A glutamate on a loop of the target, arsenate reductase (glutaredoxin) from Elizabethkingia sp. JS20170427COW, is touched by all three binding loops (CDRs) of the starting nanobody. Every structure and every effect on binding described here comes from computation, not experiment.

Target: MKAQLLHNTRCSKSRAAVEYLDSKKVDFEIIHLLKEPLTLEELRAVVEKLKIKPSELIRKTDALFKDNFAGQNLAEEDYLKIMQENPSLIQRPILVIEDQAEIGRPLENFDRIL

Starting nanobody: DVQLVESGGGVVQPGGSLRLSCVASGYTLSISSNGWYRQAPGKEREKVAHIRRFGTTYYADSAKGRFTISRDESKNTVYLQMNSLRPEDTAAYYCRAFNGRTEDDYWGQGTLVTVSS

This is the structural model for those sequences.
């Protein structure tokens, strides 16, 4: 099983997600959203696999979003571009396996695609 | 010590081809994501292509259909085959290896590609 864990940094939540997948003996790579940002094509594929709208993936409660983008009349494609240019706004962690994806909030949601 | 060494750059006419190589020492490329980036004078560095640990490839729109990234694990080398070169492809090209789990982040010194008539 070839999986990708999309996450940001070595914080306690990142460690918990890694440990959760390791305990399930999943073979995965970690894609660091800030240090190796997704291309627009990659981000679009993730959103499609999650079966949500880009506007549902962006962290609207984040100060960066509120200060710079909130209150604007944004199309869904605009949300993709904002997240591609501002990867910290992407909800995480995300597990991607083949044609499926799941947001690990809570981490047990990953079981739906393992 | 870890080193990534690019080669294969040079001067070529429009429509020509070049093959860039990046040989790693002290580090196994196949455990990481490997990428080619370029920077033209006065411009920001941009990703051209990458190959993920499990072999999935991605290309910038400017490179699709003309450039191919590949990896030879036995030679610990990543390649960028560049066909149908254009003057706007003129840049310094850099190899990168990045591992998301360990956060190992290595860059080569760059190799210059000049496309001019």
């Amino acid at each position: 099983m070839k999986a990708q864990l999309l996450h940001n940094t070595r914080c306690s939540k990142s460690r918990a997600a890694v440990e959760y997948l390791d305990s399930k003996k999943v073979d995965f790579e970690i894609i660091h959203l800030l240090k190796e940002p997704l291309t627009l094509e990659e981000l679009r594929a993730v959103v499609e696999k999650l079966k949500i709208k880009p506007s549902e993936l962006i962290r609207k409660t984040d100060a960066l979003f509120k200060d710079n983008f909130a209150g604007q009349n944004l199309a869904e494609e605009d949300y993709l571009k904002i997240m591609q240019e501002n990867p910290s706004l992407i909800q995480r962690p995300i597990l991607v396996i083949e044609d499926q994806a799941e947001i690990g909030r809570p981490l047990e949601n990953f079981d739906r695609i393992l | 010590d870890v080193q990534l060494v690019e080669s294969g750059g040079g001067v070529v006419q429009p429509g020509g081809s070049l093959r860039l190589s990046c040989v790693a020492s002290g580090y196994t490329l196949s455990i990481s994501s490997n990428g080619w980036y370029r920077q033209a004078p006065g411009k920001e560095r941009e990703k051209v292509a990458h190959i993920r640990r499990f072999g999935t490839t991605y290309y910038a729109d400017s490179a699709k259909g003309r450039f191919t990234i590949s990896r030879d694990e036995s030679k610990n080398t990543v390649y960028l085959q560049m066909n149908s070169l254009r003057p706007e492809d003129t840049a310094a090209y850099y190899c990168r290896a990045f591992n998301g789990r360990t956060e190992d982040d290595y860059w080569g010194q760059g190799t210059l590609v000049t496309v001019s008539s």

Numbering runs sequentially along each chain, without an antibody scheme, making that glutamate the target's Glu36. Mutations are always in the binder, and each round is compared with the parent, the best design so far.

## Round 1: Position 53

What happens to binding with lysine in place of Arg53? This CDR2 arginine forms a salt bridge with target Asp27, hydrogen-bonds to the backbone of target Phe28, and meets target Glu29 through packing and a backbone hydrogen bond.

Prediction: Binding probably improves, and the variant becomes the parent.

Lysine keeps only the Glu29 contacts. Elsewhere, binder Lys47 hydrogen-bonds to the backbone of target Pro37, while binder Tyr59 and Lys64 gain contacts with target Glu41. A small shift in pose may explain the benefit.

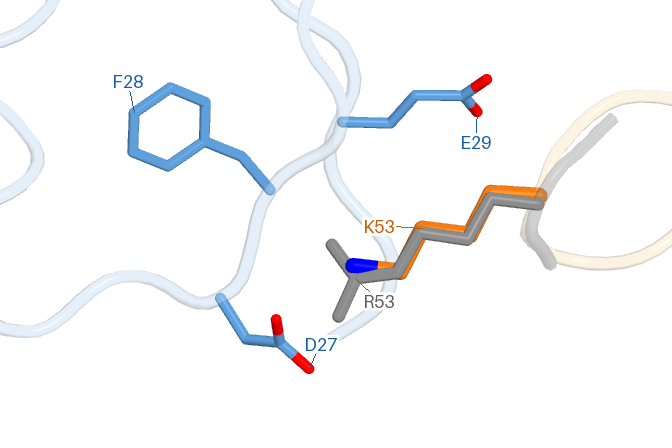
Lysine (orange) in place of Arg53 (gray), with target Asp27, Phe28 and Glu29 (blue). Dashes in these pictures mark polar contacts in a single prediction; a bond that most other predictions lack is treated as absent in the text.

## Round 2: Positions 52, 54 and 98

Do phenylalanine in place of Arg52, serine in place of Phe54 and tyrosine in place of Phe98 improve binding? In CDR2, Arg52 forms salt bridges with target Glu36 and Glu42 and lies against Glu29 and Ile31, while Phe54 touches target Lys2 and Asp27 through Glu29. In CDR3, Phe98 rests on target His32, Lys35 and Glu36.

Prediction: No, they make binding much worse.

No reliable complex emerges. Removing the positive charge between the target's glutamates is a plausible cause, though it is not isolated here.

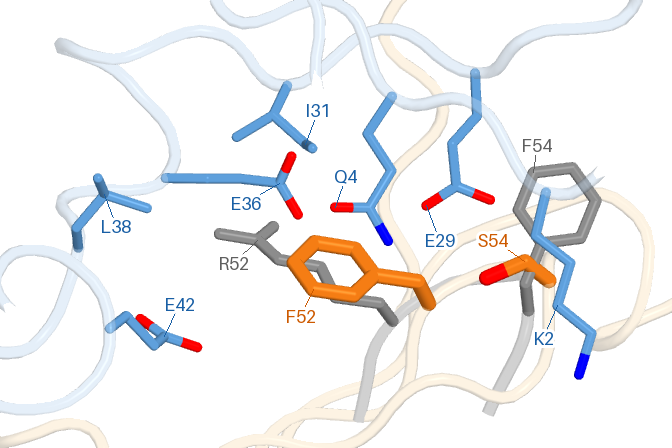
Phenylalanine at 52 and serine at 54, with target Lys2, Glu29, Glu36 and Glu42.

## Round 3: Positions 33, 52 and 103

How do alanine in place of Ser33, serine in place of Arg52 and aspartate in place of Glu103 rate for affinity? Ser33, in CDR1, hydrogen-bonds to target Glu36, which Arg52 also holds. Glu103, in CDR3, pairs with target Lys35 and touches Thr9 and His32.

Prediction: Strongly negative, most likely.

The binder's placement becomes uncertain. All three side chains shrink, probably leaving polar partners out of reach.

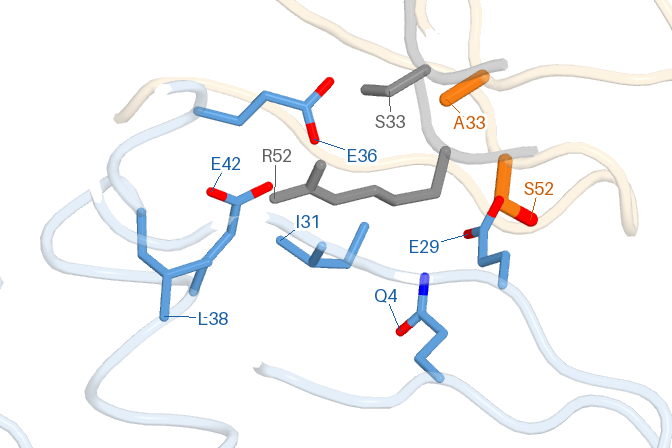
Serine at 52 and alanine at 33, with target Glu29, Ile31, Glu36 and Glu42.

## Round 4: Positions 33, 59 and 101

Is affinity gained or lost with phenylalanine in place of Ser33, glutamine in place of Tyr59 and asparagine in place of Arg101? Ser33 hydrogen-bonds to target Glu36, and CDR2's Tyr59 makes a backbone hydrogen bond with target Glu41. Arg101, in CDR3, pairs with target Asp22 and lies across Phe28 and Ile30.

Prediction: The variant is likely to lose much affinity.

Phe33 merely leans on Glu36, Gln59 has no lasting contact, and Asn101 retains only Ile30. Binder Tyr58 slides from target Glu41 and Glu42 to Thr39. The lost polar pairings probably add up.

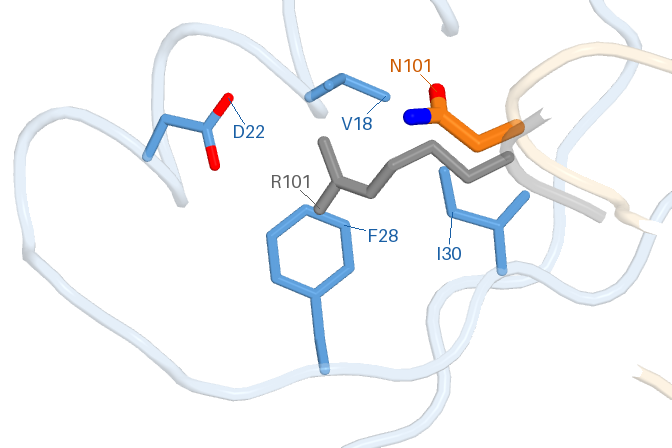
Asparagine at 101, with target Val18, Asp22, Phe28 and Ile30.

## Round 5: Positions 53 and 59

What happens with leucine in place of Lys53 and lysine in place of Tyr59? The old residues make backbone hydrogen bonds with target Glu29 and Glu41, respectively, and Lys53 also packs against Glu29.

Prediction: Binding probably improves, and both mutations pass into the parent.

Those contacts survive, although binder Lys64 loses Glu41 and binder Glu103 leaves target His32. The contacts do not explain the gain, but a positive charge at 59 may suit the nearby acidic helix.

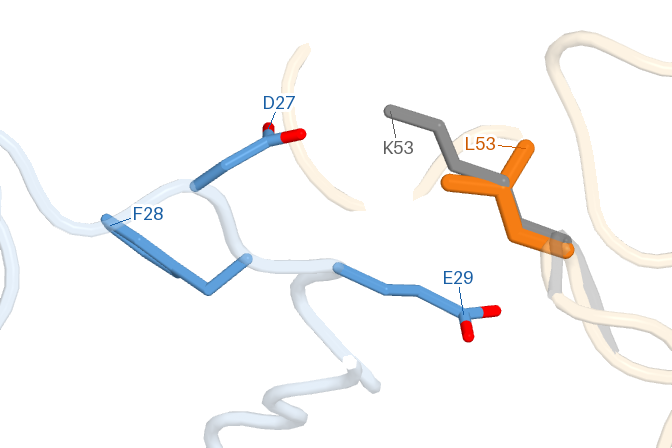
Leucine at 53, with target Asp27, Phe28 and Glu29.

## Round 6: Positions 53, 58 and 59

Do arginine in place of Leu53, histidine in place of Tyr58 and tyrosine in place of Lys59 improve binding? Leu53 contacts target Glu29, CDR2's Tyr58 lies against target Glu41 and Glu42, and Lys59 has the backbone bond to Glu41.

Prediction: No, they make binding worse.

Arg53 regains target Asp27 and Phe28, but His58 contacts only Glu42, and Tyr59 just grazes target Thr39. A looser hold on Glu41 may be the cost, even though binder Lys64 pairs with it again.

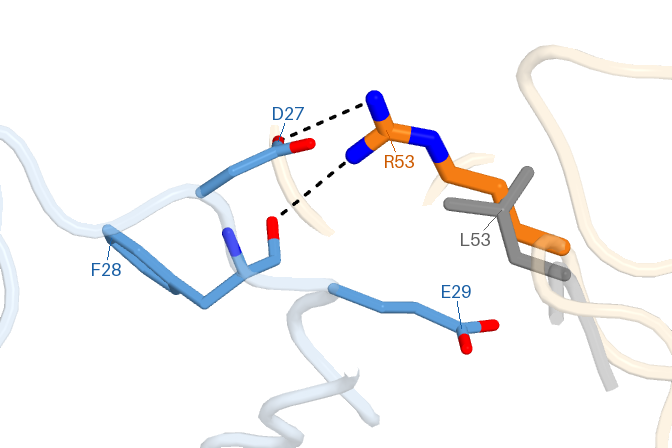
Arginine at 53, with target Asp27, Phe28 and Glu29.

## Round 7: Position 53 alone

How does arginine in place of Leu53 rate by itself? The leucine touches only target Glu29.

Prediction: Null, most likely, so the parent keeps leucine.

Arginine again reaches target Asp27 and Phe28, and binder Ser33 gains a hydrogen bond to Glu29. Exposed polar contacts may barely repay the cost of shedding water. This points to positions 58 and 59 as the trouble in round 6.

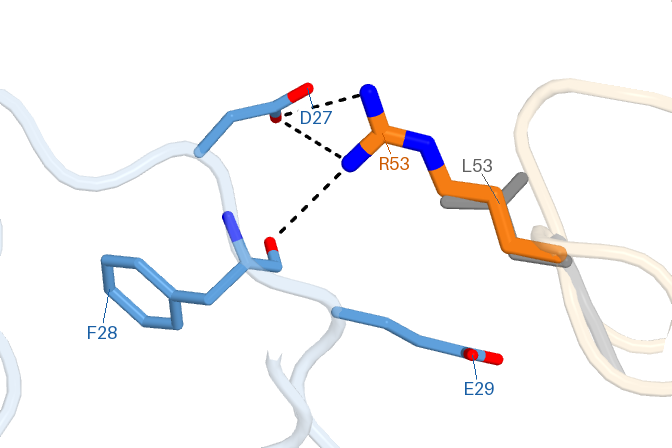
Arginine in place of Leu53, beside target Asp27, Phe28 and Glu29.

## Round 8: Positions 54 and 58

Is affinity gained or lost with glutamate in place of Phe54 and phenylalanine in place of Tyr58? Phe54 rests on target Lys2 and Glu29, and Tyr58 on target Glu41 and Glu42.

Prediction: The variant is likely to lose affinity.

Phe58 packs as tyrosine did. Glu54 keeps Lys2 and hydrogen-bonds to target Gln4, but sits near the like-charged Glu29, whose backbone bond with binder Leu53 disappears. Repulsion in this setting or the missing tyrosine hydroxyl could be responsible.

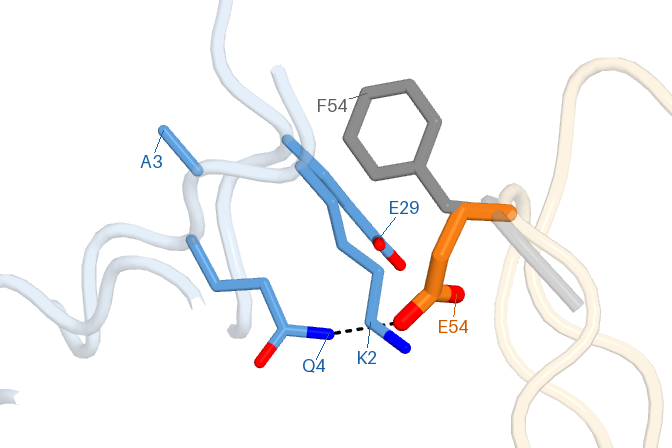
Glutamate at 54, with target Lys2, Ala3, Gln4 and Glu29.

## Round 9: Positions 53, 54 and 98

What happens with arginine in place of Leu53, glutamate in place of Phe54 and tyrosine in place of Phe98? Leu53 and Phe54 both touch target Glu29, Phe54 also meets Lys2, and Phe98 covers target His32, Lys35 and Glu36.

Prediction: Binding probably improves, and all three mutations are carried forward.

Arg53 pairs with target Asp27 and keeps the backbone bond to Glu29. Glu54 reaches target Gln4, now without crowding Glu29, and binder Ser33 switches from Glu36 to Glu29. Tyr98 preserves the ring's contacts. The arginine may offset the neighboring negative charge, but no single mutation can be credited.

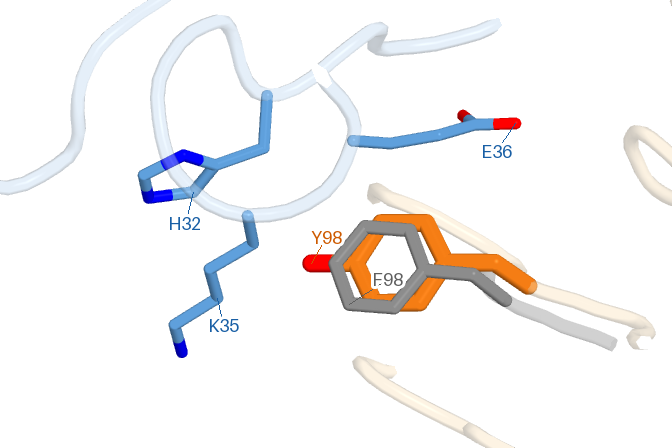
Tyrosine at 98, with target His32, Lys35 and Glu36.

## Round 10: Positions 58, 59 and 101

Do arginine in place of Tyr58, asparagine in place of Lys59 and tryptophan in place of Arg101 improve binding? The first two old residues hold target Glu41, while Arg101 spans target Asp22, Phe28 and Ile30.

Prediction: No, they make binding far worse.

The model settles on no convincing arrangement. Tryptophan cannot form the Asp22 salt bridge, and the helix contacts may suffer too.

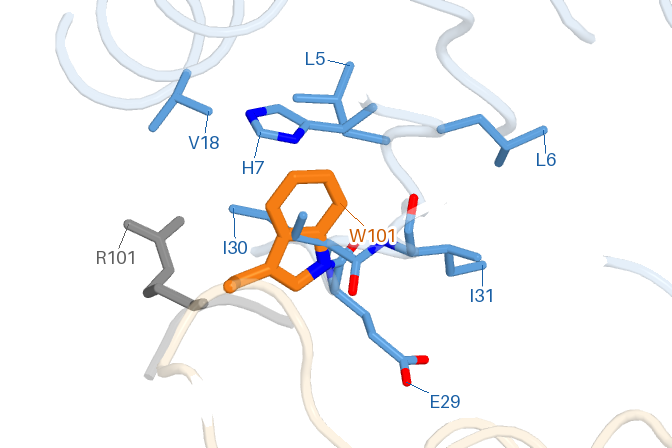
Tryptophan at 101, overlaid on the parent's pose, with target Leu5, His7, Val18 and Ile30.

## Round 11: Positions 33 and 98

How do alanine in place of Ser33 and tryptophan in place of Tyr98 rate? Ser33 hydrogen-bonds to target Glu29, and Tyr98 lies over target His32, Lys35 and Glu36.

Prediction: Strongly negative, most likely.

Ala33 loses steady contact, and Trp98 keeps only Glu36, adding a hydrogen bond. Binder Lys47, Arg53 and Arg96 all lose hydrogen bonds, suggesting that the larger ring, the missing hydroxyl or both unseat the binder.

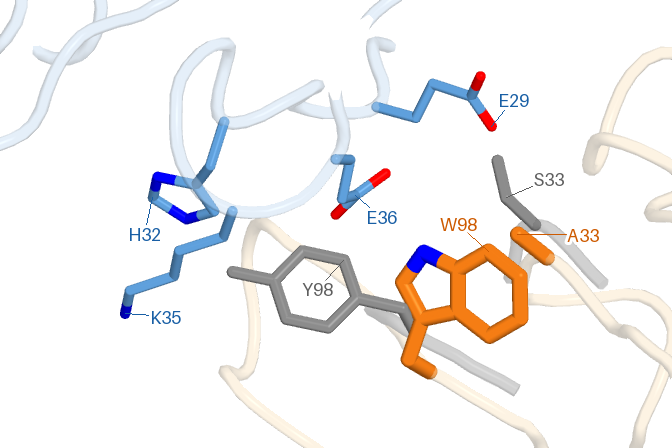
Tryptophan at 98 and alanine at 33, with target Glu29, His32, Lys35 and Glu36.

## Round 12: Positions 52, 96 and 103

Is affinity gained or lost with glutamine in place of Arg52, asparagine in place of Arg96 and glutamine in place of Glu103? Arg52 bridges target Glu36 and Glu42. CDR3's Arg96 hydrogen-bonds to the backbone of target Lys35, whose side chain pairs with Glu103.

Prediction: A large loss is likely.

No dependable pose is found. Neutral amides can hydrogen-bond but presumably cannot replace the charge pairing.

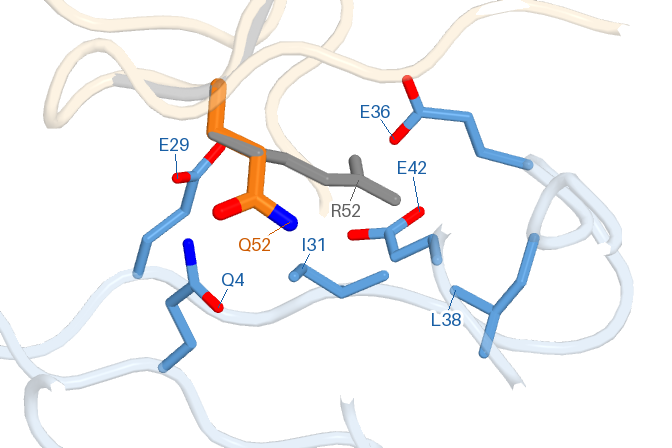
Glutamine at 52, overlaid on the parent's pose, with target Ile31, Glu36 and Glu42.

## Round 13: Positions 52 and 103

What happens with lysine in place of Arg52 and aspartate in place of Glu103? Arg52 lies against target Ile31 and pairs with Glu36 and Glu42, while Glu103 pairs with target Lys35.

Prediction: Binding probably deteriorates sharply.

Asp103 keeps its salt bridge. Lys52 holds Ile31 and Glu42 and finds target Gln4, but loses Glu36, and binder Ser33 swings back from Glu29 to Glu36. Arginine's broad guanidinium group may be needed to span both glutamates.

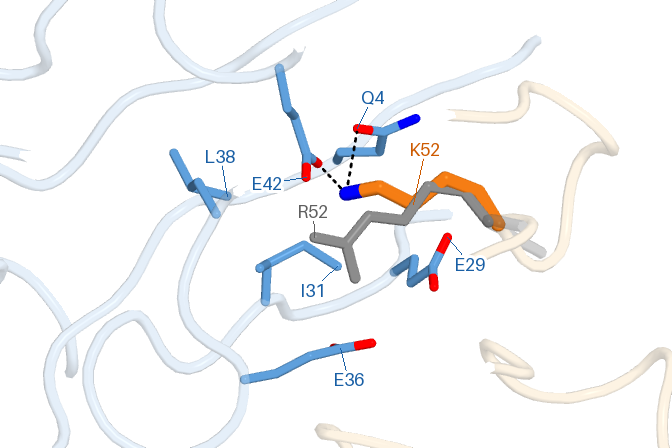
Lysine at 52, with target Gln4, Ile31, Glu36 and Glu42.

## Round 14: Positions 52, 54 and 100

Do lysine in place of Arg52, aspartate in place of Glu54 and arginine in place of Gly100 improve binding? Arg52 links target Glu36 and Glu42, Glu54 meets target Lys2 and Gln4, and CDR3's Gly100 brushes target Ile30.

Prediction: No, they make binding much worse.

The complex cannot be modelled with confidence. Lys52 is again a suspect, and replacing glycine may also strain the loop.

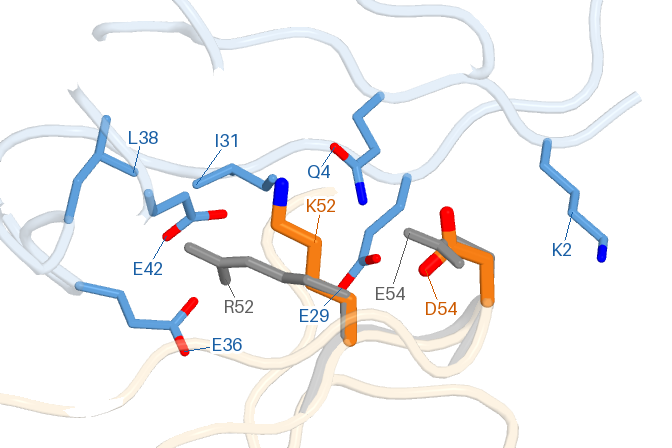
Lysine at 52 and aspartate at 54, overlaid on the parent's pose, with target Lys2, Gln4, Glu36 and Glu42.

## Round 15: Position 52 alone

How does serine in place of Arg52 rate by itself? The arginine contacts target Ile31, Glu36 and Glu42.

Prediction: Strongly negative, most likely.

This mutation alone leaves the binder without a credible pose. Serine is short and uncharged, so the result supports Arg52 as an anchor between the glutamates.

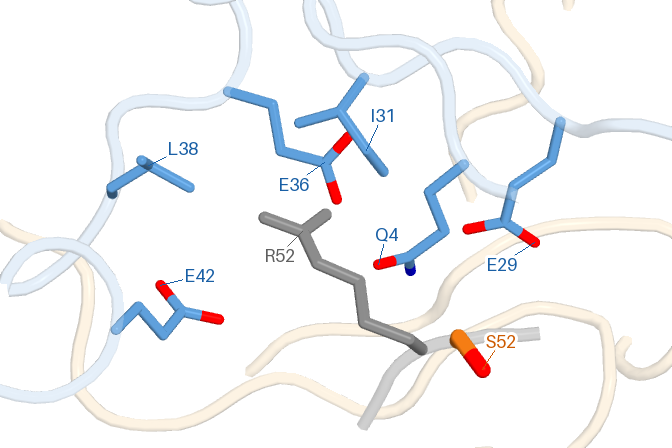
Serine at 52, with target Ile31, Glu36, Leu38 and Glu42.

## Round 16: Positions 33, 53 and 98

Is affinity gained or lost with valine in place of Ser33, tyrosine in place of Arg53 and histidine in place of Tyr98? Ser33 and Arg53 hold target Glu29, Arg53 also pairs with Asp27, and Tyr98 covers target His32, Lys35 and Glu36.

Prediction: The variant is likely to lose much affinity.

Its position on the target is unresolved. Valine lacks serine's hydroxyl and histidine offers less packing surface, but the blame cannot be divided.

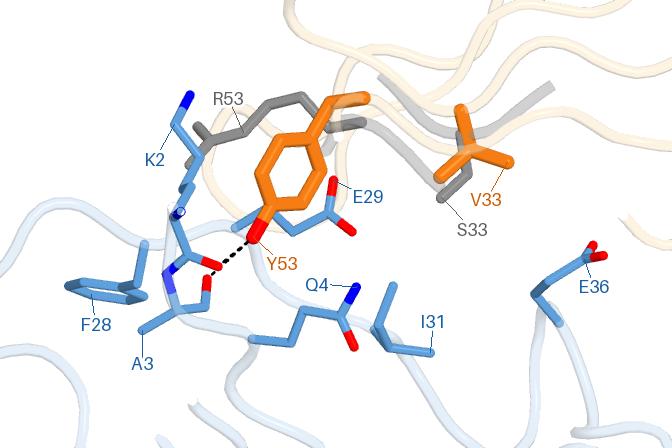
Tyrosine at 53 and valine at 33, with target Phe28, Glu29, Ile31 and Glu36.

## Round 17: Positions 53, 96 and 101

What happens with serine in place of Arg53, valine in place of Arg96 and lysine in place of Arg101? Their main polar partners on the target are, respectively, Asp27 and Glu29, the Lys35 backbone, and Asp22.

Prediction: Binding probably deteriorates severely.

No trustworthy structure results. Since position 53 has tolerated other residues, the CDR3 mutations seem likelier causes.

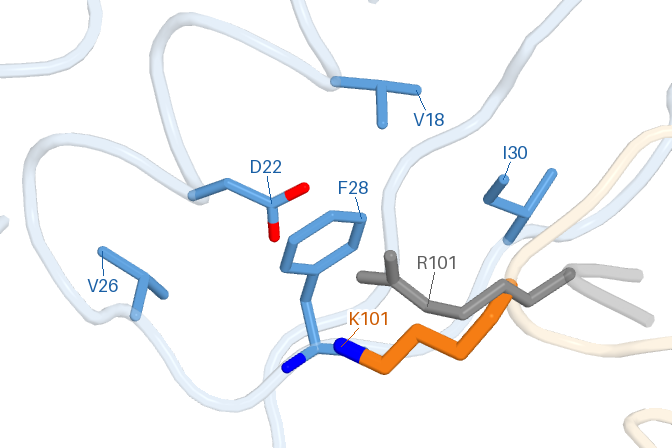
Lysine at 101, with target Val18, Asp22, Phe28 and Ile30.

## Round 18: Positions 96 and 101

Do glycine in place of Arg96 and asparagine in place of Arg101 improve binding? Arg96 reaches the backbone of target Lys35, and Arg101 contacts target Asp22, Phe28 and Ile30.

Prediction: No, they make binding far worse.

The docking is again uncertain. At least one of these arginines appears important, probably for its reach and charge.

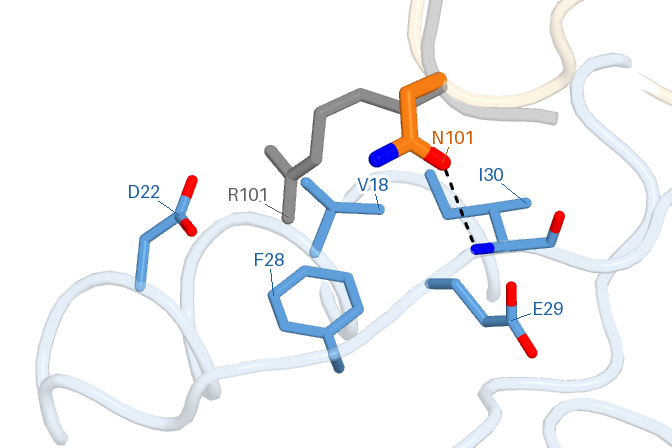
Asparagine at 101, with target Asp22, Phe28, Glu29 and Ile30.

## What this target wants

The best design comes from round 9. It differs from the start by Glu54, Lys59 and Tyr98, has a confidently modelled interface, and is predicted to bind far better.

Final nanobody: DVQLVESGGGVVQPGGSLRLSCVASGYTLSISSNGWYRQAPGKEREKVAHIRREGTTYKADSAKGRFTISRDESKNTVYLQMNSLRPEDTAAYYCRAYNGRTEDDYWGQGTLVTVSS

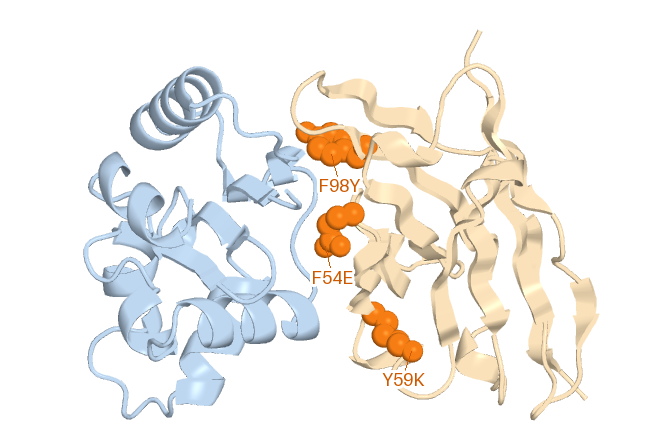
The final complex, with the target pale blue, the binder pale orange and side chains that differ from the start as orange spheres.

The predictions favor long, positive side chains against this largely acidic site. The clearest case is binder Arg52 between target Glu36 and Glu42, where even lysine appears inadequate. They also favor binder Arg101 at target Asp22, and binder Arg96 and Glu103 at target Lys35, though these were only changed alongside other positions.

The preferred binder has a small hydroxyl side chain at 33, a tyrosine or phenylalanine ring at 98, and Tyr58 and Lys59 against the target's Glu41 helix. Position 53 accepts arginine, lysine or leucine, each able to keep the backbone bond to target Glu29. Glutamate at 54, facing target Lys2 and Gln4, is favored only as tested with Arg53 and Tyr98.

Above all, the predictions argue against replacing Arg52. More tentatively, they disfavor removing the CDR3 arginines, putting hydrophobic residues at 33 or tryptophan at 98, and crowding target Glu29 with negative charge.